The target here is a thioredoxin family protein from Priestia megaterium, possibly a single domain of it. Proteins of this family commonly take part in thiol-disulfide exchange. The binder is an antibody Fv, with its heavy and light variable domains called HC and LC below. Numbering simply runs along each chain as shown, so it won't match Kabat.

Target: MINITVFTQNNCRNCAPVKLYLNDITPTLENVEFKYVNLDEVLPEVKESYKAKHRLMAAPTILFFRNEHEMARTSGITAIDDFLDCLEYARNAK

Starting binder: VH: QVQLVQSGAELKKPGASVKLSCKASGYTFTDYDISWVKQATGQGLEWIGEIYPYDGDTYYNEKFKGRATLTADKSTSTAYMELRSLRSEDSAVYFCARLLGSGAMDIWGTGTTVTVSS VL: DIQMTQSPSSLSASVGDRVTITCKASDHVGKHLAWYQQKPGQAPRLLISGVKKLQTGVPSRFSGSGTGKDYTLTISSLQPEDFATYYCQQSTSKLTTFGGGTKVEIK

The site combines the loop and helix start at Lys51 to Ala59, the strand from Glu70 to Ser75, the loop residues Ile77 and Thr78, the helix residues Asp81 to Tyr89, and a patch around Gln9 to Arg13. It is mixed in charge: Arg13, Lys51, Arg55 and Arg73 are basic, Asp82 and Asp85 are acidic, and greasy residues such as Met57 and Ile77 lie between them. Every structure and every binding effect below is computed, by scoring modelled interfaces; nothing was measured, and whether any of these designs really binds is unknown. Each candidate is compared with the template, meaning the best design so far.

The first candidate carries HC Gly101Gln, in CDR-H3. The glycine's backbone hydrogen-bonds to target Thr78. Predicted outcome: a large loss of affinity. The glutamine does reach more of the target, lying against Thr74 and Ser75 and hydrogen-bonding to Thr78 and Asp82, so missing contacts don't explain the drop. Perhaps there is little room for a long side chain here. The template stays as it was.

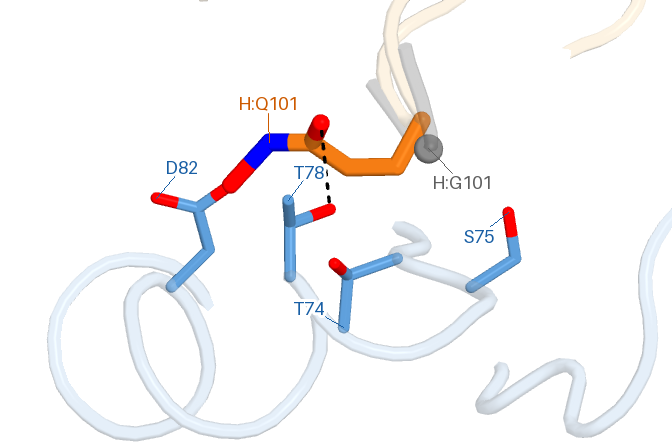
Close-up of HC Gly101Gln, with the old residue in gray, the new one in orange and target residues Thr74, Ser75, Thr78 and Asp82 in blue. In every panel, a dashed line is a polar contact in that particular model; the text follows the consensus of the predictions, so the two can differ.

Next is HC Asp31His, in CDR-H1. The aspartate forms a salt bridge with target Arg13 and also touches Ile77. With histidine in place, binding is predicted to be weaker than for the template. Only marginal contact remains with Arg13, Asn14, Ala58 and Ile77. The likely reason is charge: histidine can't offer the negative partner that Arg13 had. The substitution is dropped.

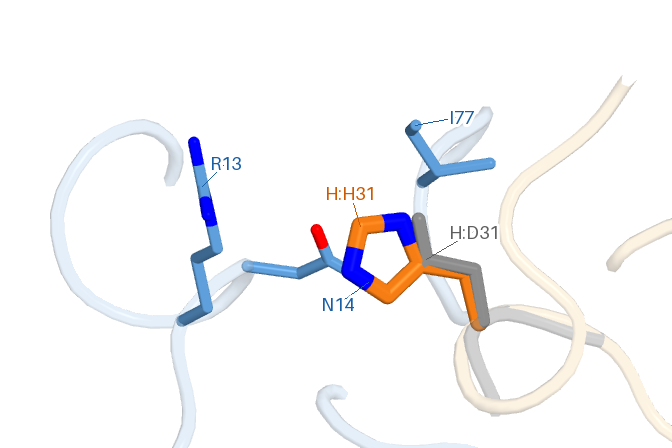
Close-up of HC Asp31His with target residues Arg13, Asn14 and Ile77.

In CDR-H2, the next substitution is HC Tyr54His. The tyrosine side chain hydrogen-bonds to the backbone of target Asn11. In the presence of histidine, predicted binding appears enhanced. The new side chain keeps that hydrogen bond and now also rests against Asn11. A smaller polar ring may simply fit this polar spot more closely. His54 joins the template.

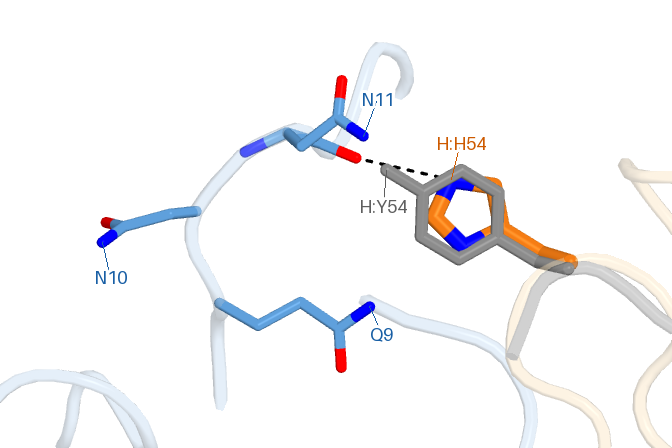
Close-up of HC Tyr54His with target residues Gln9, Asn10 and Asn11.

HC Tyr52Asp sits two residues away. Tyr52 lies against target Met57 and Ala58, and its side chain hydrogen-bonds to the backbone of Ala59. The modelled variant shows strongly reduced binding. Aspartate keeps some contact with Met57 but loses Ala58 and the hydrogen bond, and neighboring HC Asp55 loses its own bond to target Gln9. A short, charged side chain is probably a poor substitute for an aromatic ring against Met57. The template is unchanged.

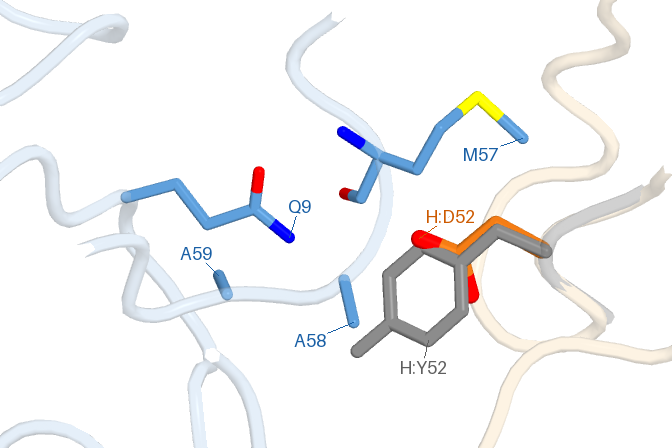
Close-up of HC Tyr52Asp with target residues Gln9, Met57, Ala58 and Ala59.

Back in CDR-H1, the candidate is HC Tyr32Arg. The tyrosine touches target Ile77. Predicted outcome: essentially no change in affinity. Arginine still covers Ile77, and nearby HC Thr28 picks up a hydrogen bond to target Arg13 while HC Asp31 loses its contact with Ile77. The long aliphatic part of arginine may be enough to replace the ring. With no gain, Tyr32 stays.

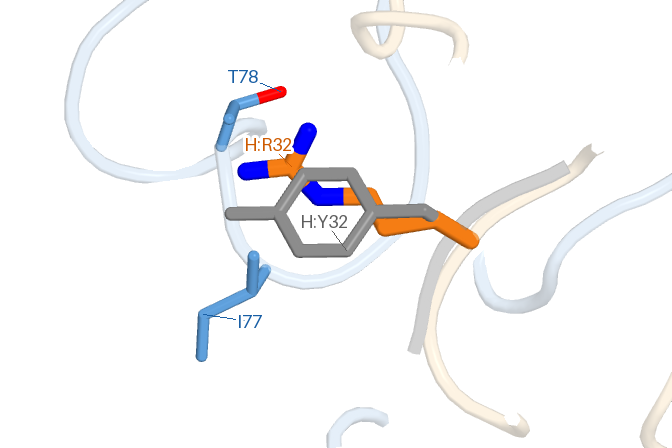
Close-up of HC Tyr32Arg with target residues Ile77 and Thr78.

HC Asp33Phe comes next, also in CDR-H1. Asp33 touches target Met57 and Ala58, and its side chain hydrogen-bonds to the backbone of Ala58. With phenylalanine there, binding is predicted to be far weaker than for the template. The model doesn't place this variant reliably, so its contacts can't be read. What is certain is that phenylalanine is bulkier and can't make the side-chain hydrogen bond. Asp33 is kept.

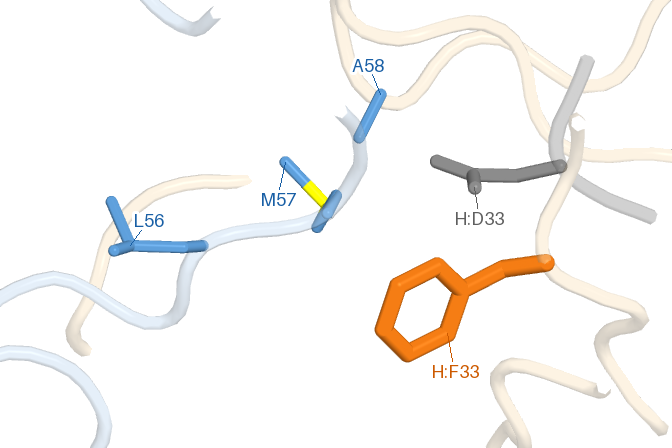
Close-up of HC Asp33Phe with target residues Leu56, Met57 and Ala58.

On the light chain, LC Ser93Pro changes a CDR-L3 residue that lies against target His54. In the presence of proline, predicted binding appears about the same. Proline makes the same contact with His54. The serine had no recorded hydrogen bond to the target, so there was probably little polar contact to lose. The template keeps Ser93.

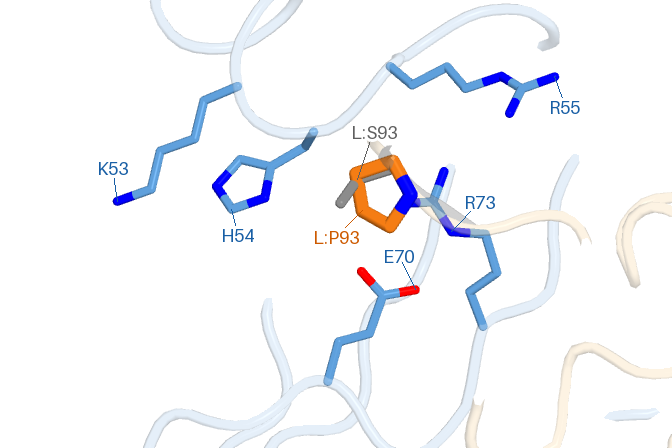
Close-up of LC Ser93Pro with target residues Lys53, His54, Arg55, Glu70 and Arg73.

HC Gly101Glu returns to CDR-H3, where the glycine's backbone bonds to target Thr78. The modelled variant shows severely reduced binding. Its pose is also unreliable, so there are no contacts to interpret. Like glutamine, glutamate puts a long side chain where there was none, and crowding remains a reasonable guess. Gly101 stays.

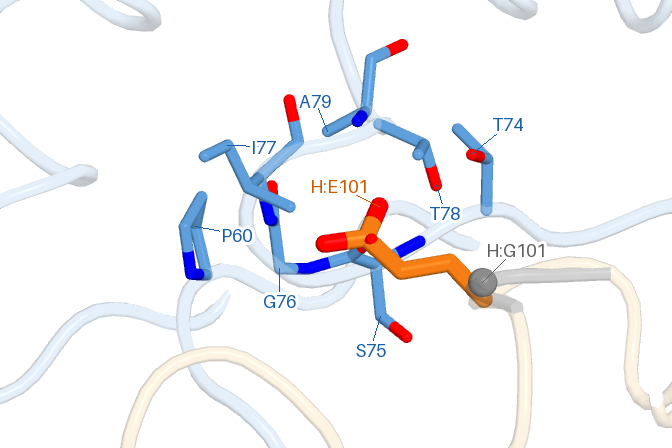
Close-up of HC Gly101Glu, laid onto the earlier design's pose, with target residues Pro60, Thr74, Ser75, Gly76, Ile77, Thr78 and Ala79.

HC Gly101Ser tries a much smaller side chain at that same position, with the same Thr78 contact at stake. Predicted outcome: a loss of affinity, though not as large as with glutamine or glutamate. Serine hydrogen-bonds to Thr74 and Thr78 and touches Ser75, yet HC Asp33 loses its hydrogen bond to the Ala58 backbone. Even a small side chain may disturb the fit here. The template still has glycine.

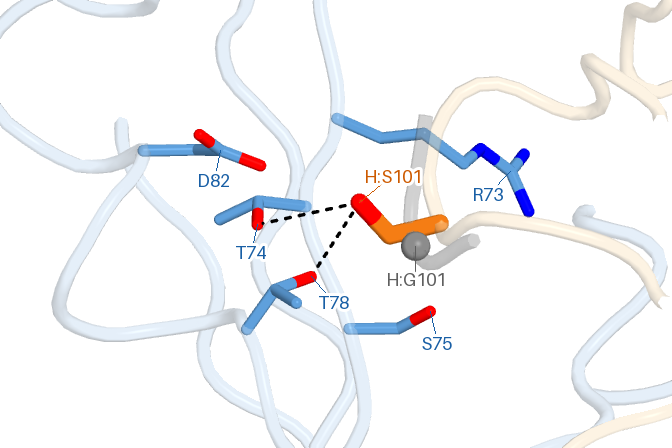
Close-up of HC Gly101Ser with target residues Arg73, Thr74, Ser75, Thr78 and Asp82.

LC Lys31Phe is in CDR-L1. Lys31 pairs backbone to backbone with target Met71, while its side chain lies over Ala72, Asp85, Cys86 and Tyr89. With phenylalanine in place, binding is predicted to be stronger than for the template. The recorded contacts at this position are the same as before, so they don't explain the gain by themselves. An aromatic ring plausibly suits Ala72, Cys86 and Tyr89 better than a charged chain does. Phe31 is carried forward alongside HC His54.

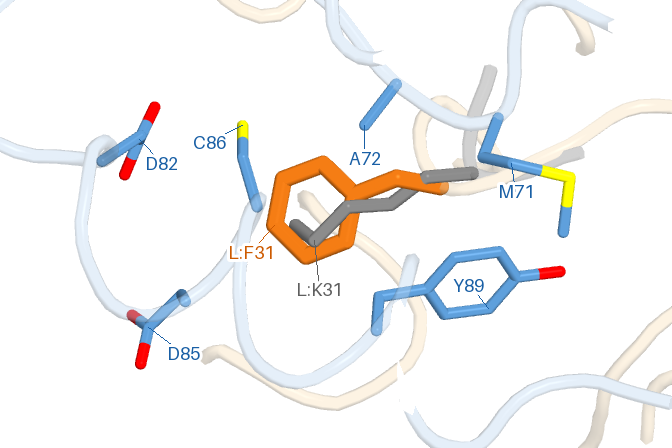
Close-up of LC Lys31Phe with target residues Met71, Ala72, Asp82, Asp85, Cys86 and Tyr89.

HC Asp33Tyr revisits the aspartate that bonds to the Ala58 backbone. In the presence of tyrosine, predicted binding appears greatly diminished. Tyr33 covers Met57 and Ala58 but lacks the hydrogen bond, and HC His54 loses its bond to the Asn11 backbone. As with phenylalanine, a large ring seems to be too much for this spot. The template keeps Asp33.

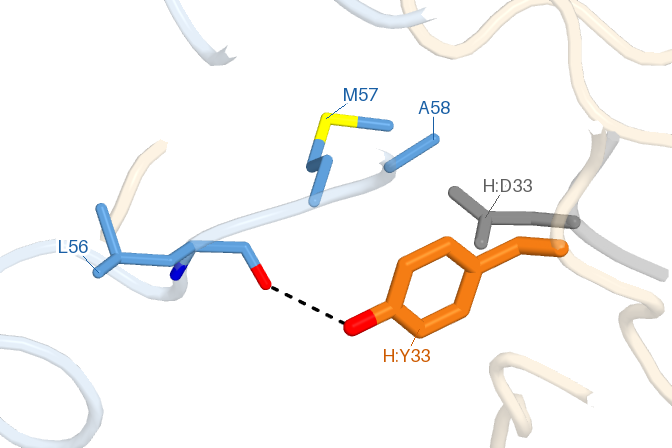
Close-up of HC Asp33Tyr with target residues Leu56, Met57 and Ala58.

LC His32Asn sits beside Phe31 in CDR-L1. His32 lies against target Ala72 and Arg73, and its side chain hydrogen-bonds to the Arg73 backbone. The modelled variant shows improved binding. Asparagine keeps the hydrogen bond and the contact with Arg73 but gives up Ala72. Elsewhere, HC Tyr59 gains hydrogen bonds to the backbones of Lys51 and Leu56. A compact polar side chain may be all this position needs. Asn32 joins the template.

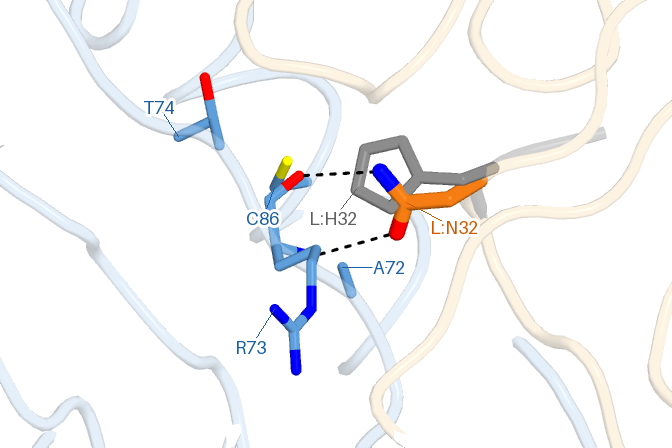
Close-up of LC His32Asn with target residues Ala72, Arg73, Thr74 and Cys86.

HC Thr28Tyr is at the edge of the site, where the threonine makes only slight contact with target Arg13. Predicted outcome: no real change in affinity. The tyrosine also makes only slight contact with Arg13, so its extra size probably finds little to work on. Thr28 stays.

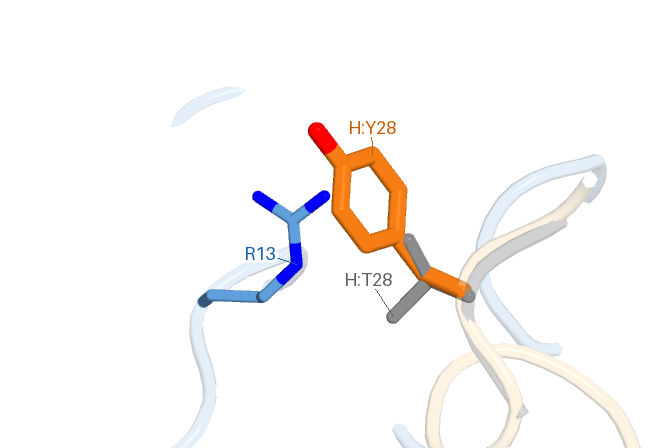
Close-up of HC Thr28Tyr with target residue Arg13.

LC Leu95Met is in CDR-L3. Leu95 hydrogen-bonds to target Arg55 through its backbone and rests its side chain on the same residue. With methionine there, binding is predicted to be about as strong as for the template. The backbone bond survives although the side-chain contact is gone, which may be why so little changes. Leu95 remains.

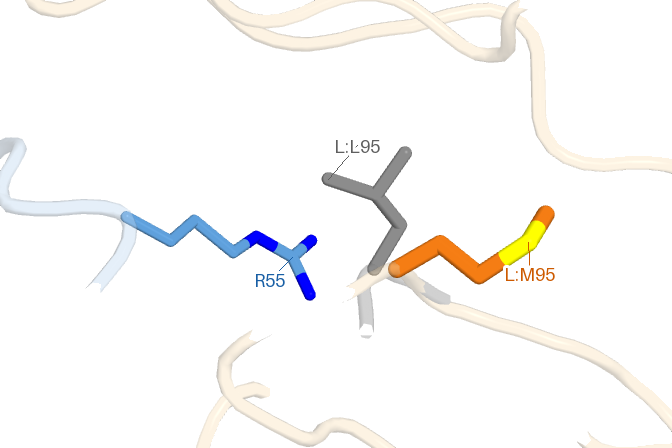
Close-up of LC Leu95Met with target residue Arg55.

HC Asp31Glu returns to the salt bridge with Arg13 and the contact with Ile77. In the presence of glutamate, predicted binding appears unaffected. Glutamate keeps both contacts and adds a hydrogen bond to Asn14, which brings no visible benefit. Retaining the negative charge is probably what matters. Asp31 stays.

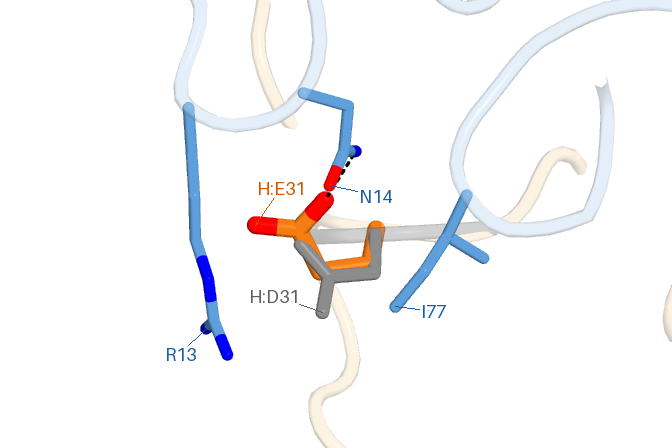
Close-up of HC Asp31Glu with target residues Arg13, Asn14 and Ile77.

LC Asn32Phe changes the asparagine that bonds to the Arg73 backbone. The modelled variant shows severely reduced binding. Phenylalanine spreads over Glu70, Ala72 and Arg73 but loses the hydrogen bond, and HC Tyr59 loses its bonds to Lys51 and Leu56. A bulky nonpolar ring seems ill suited to this polar stretch. The template keeps Asn32.

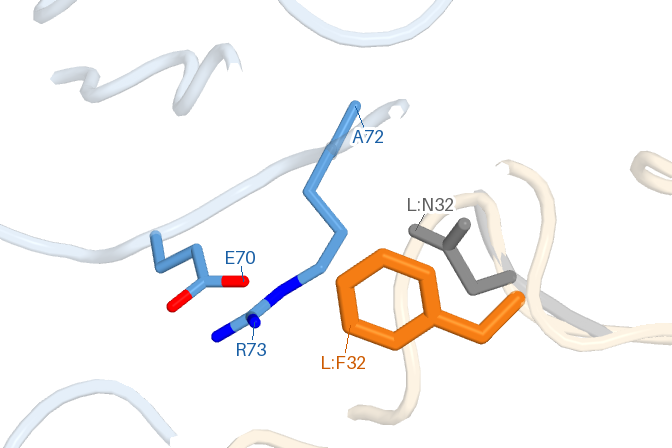
Close-up of LC Asn32Phe with target residues Glu70, Ala72 and Arg73.

The overall best design therefore carries HC Tyr54His, LC Lys31Phe and LC His32Asn, and it is predicted to bind far better than the starting one.

Final binder: VH: QVQLVQSGAELKKPGASVKLSCKASGYTFTDYDISWVKQATGQGLEWIGEIYPHDGDTYYNEKFKGRATLTADKSTSTAYMELRSLRSEDSAVYFCARLLGSGAMDIWGTGTTVTVSS VL: DIQMTQSPSSLSASVGDRVTITCKASDHVGFNLAWYQQKPGQAPRLLISGVKKLQTGVPSRFSGSGTGKDYTLTISSLQPEDFATYYCQQSTSKLTTFGGGTKVEIK

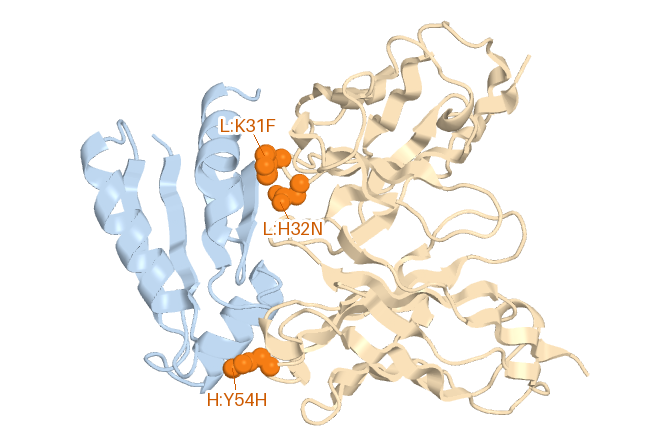
The whole final complex, with the target in pale blue, the binder in pale orange and the side chains that differ from the start as orange spheres.

So what does this target want? The predictions favor an acid at HC 31 facing Arg13, and aspartate at HC 33, where both large aromatics cost a lot. They favor an aromatic at HC 52 over Met57 and Ala58, at least over aspartate, and histidine over tyrosine at HC 54 beside Asn11. HC 101 is best left as glycine, since every side chain tried there hurts, the longer ones most. On the light chain, position 31 favors phenylalanine over lysine against Ala72, Cys86 and Tyr89, while its neighbor at 32 favors a small polar residue near Arg73 and tolerates phenylalanine badly.

HC 28, HC 32, LC 93 and LC 95 look permissive for the single changes tried. The modelled salt bridges from HC Glu50 to Arg55, HC Asp57 to Lys51 and LC Lys53 to Asp82 match the target's charges and look worth keeping, though no substitution tested them. The main thing to avoid is judging by contact count: several candidates touch more of the target and are still predicted to bind worse.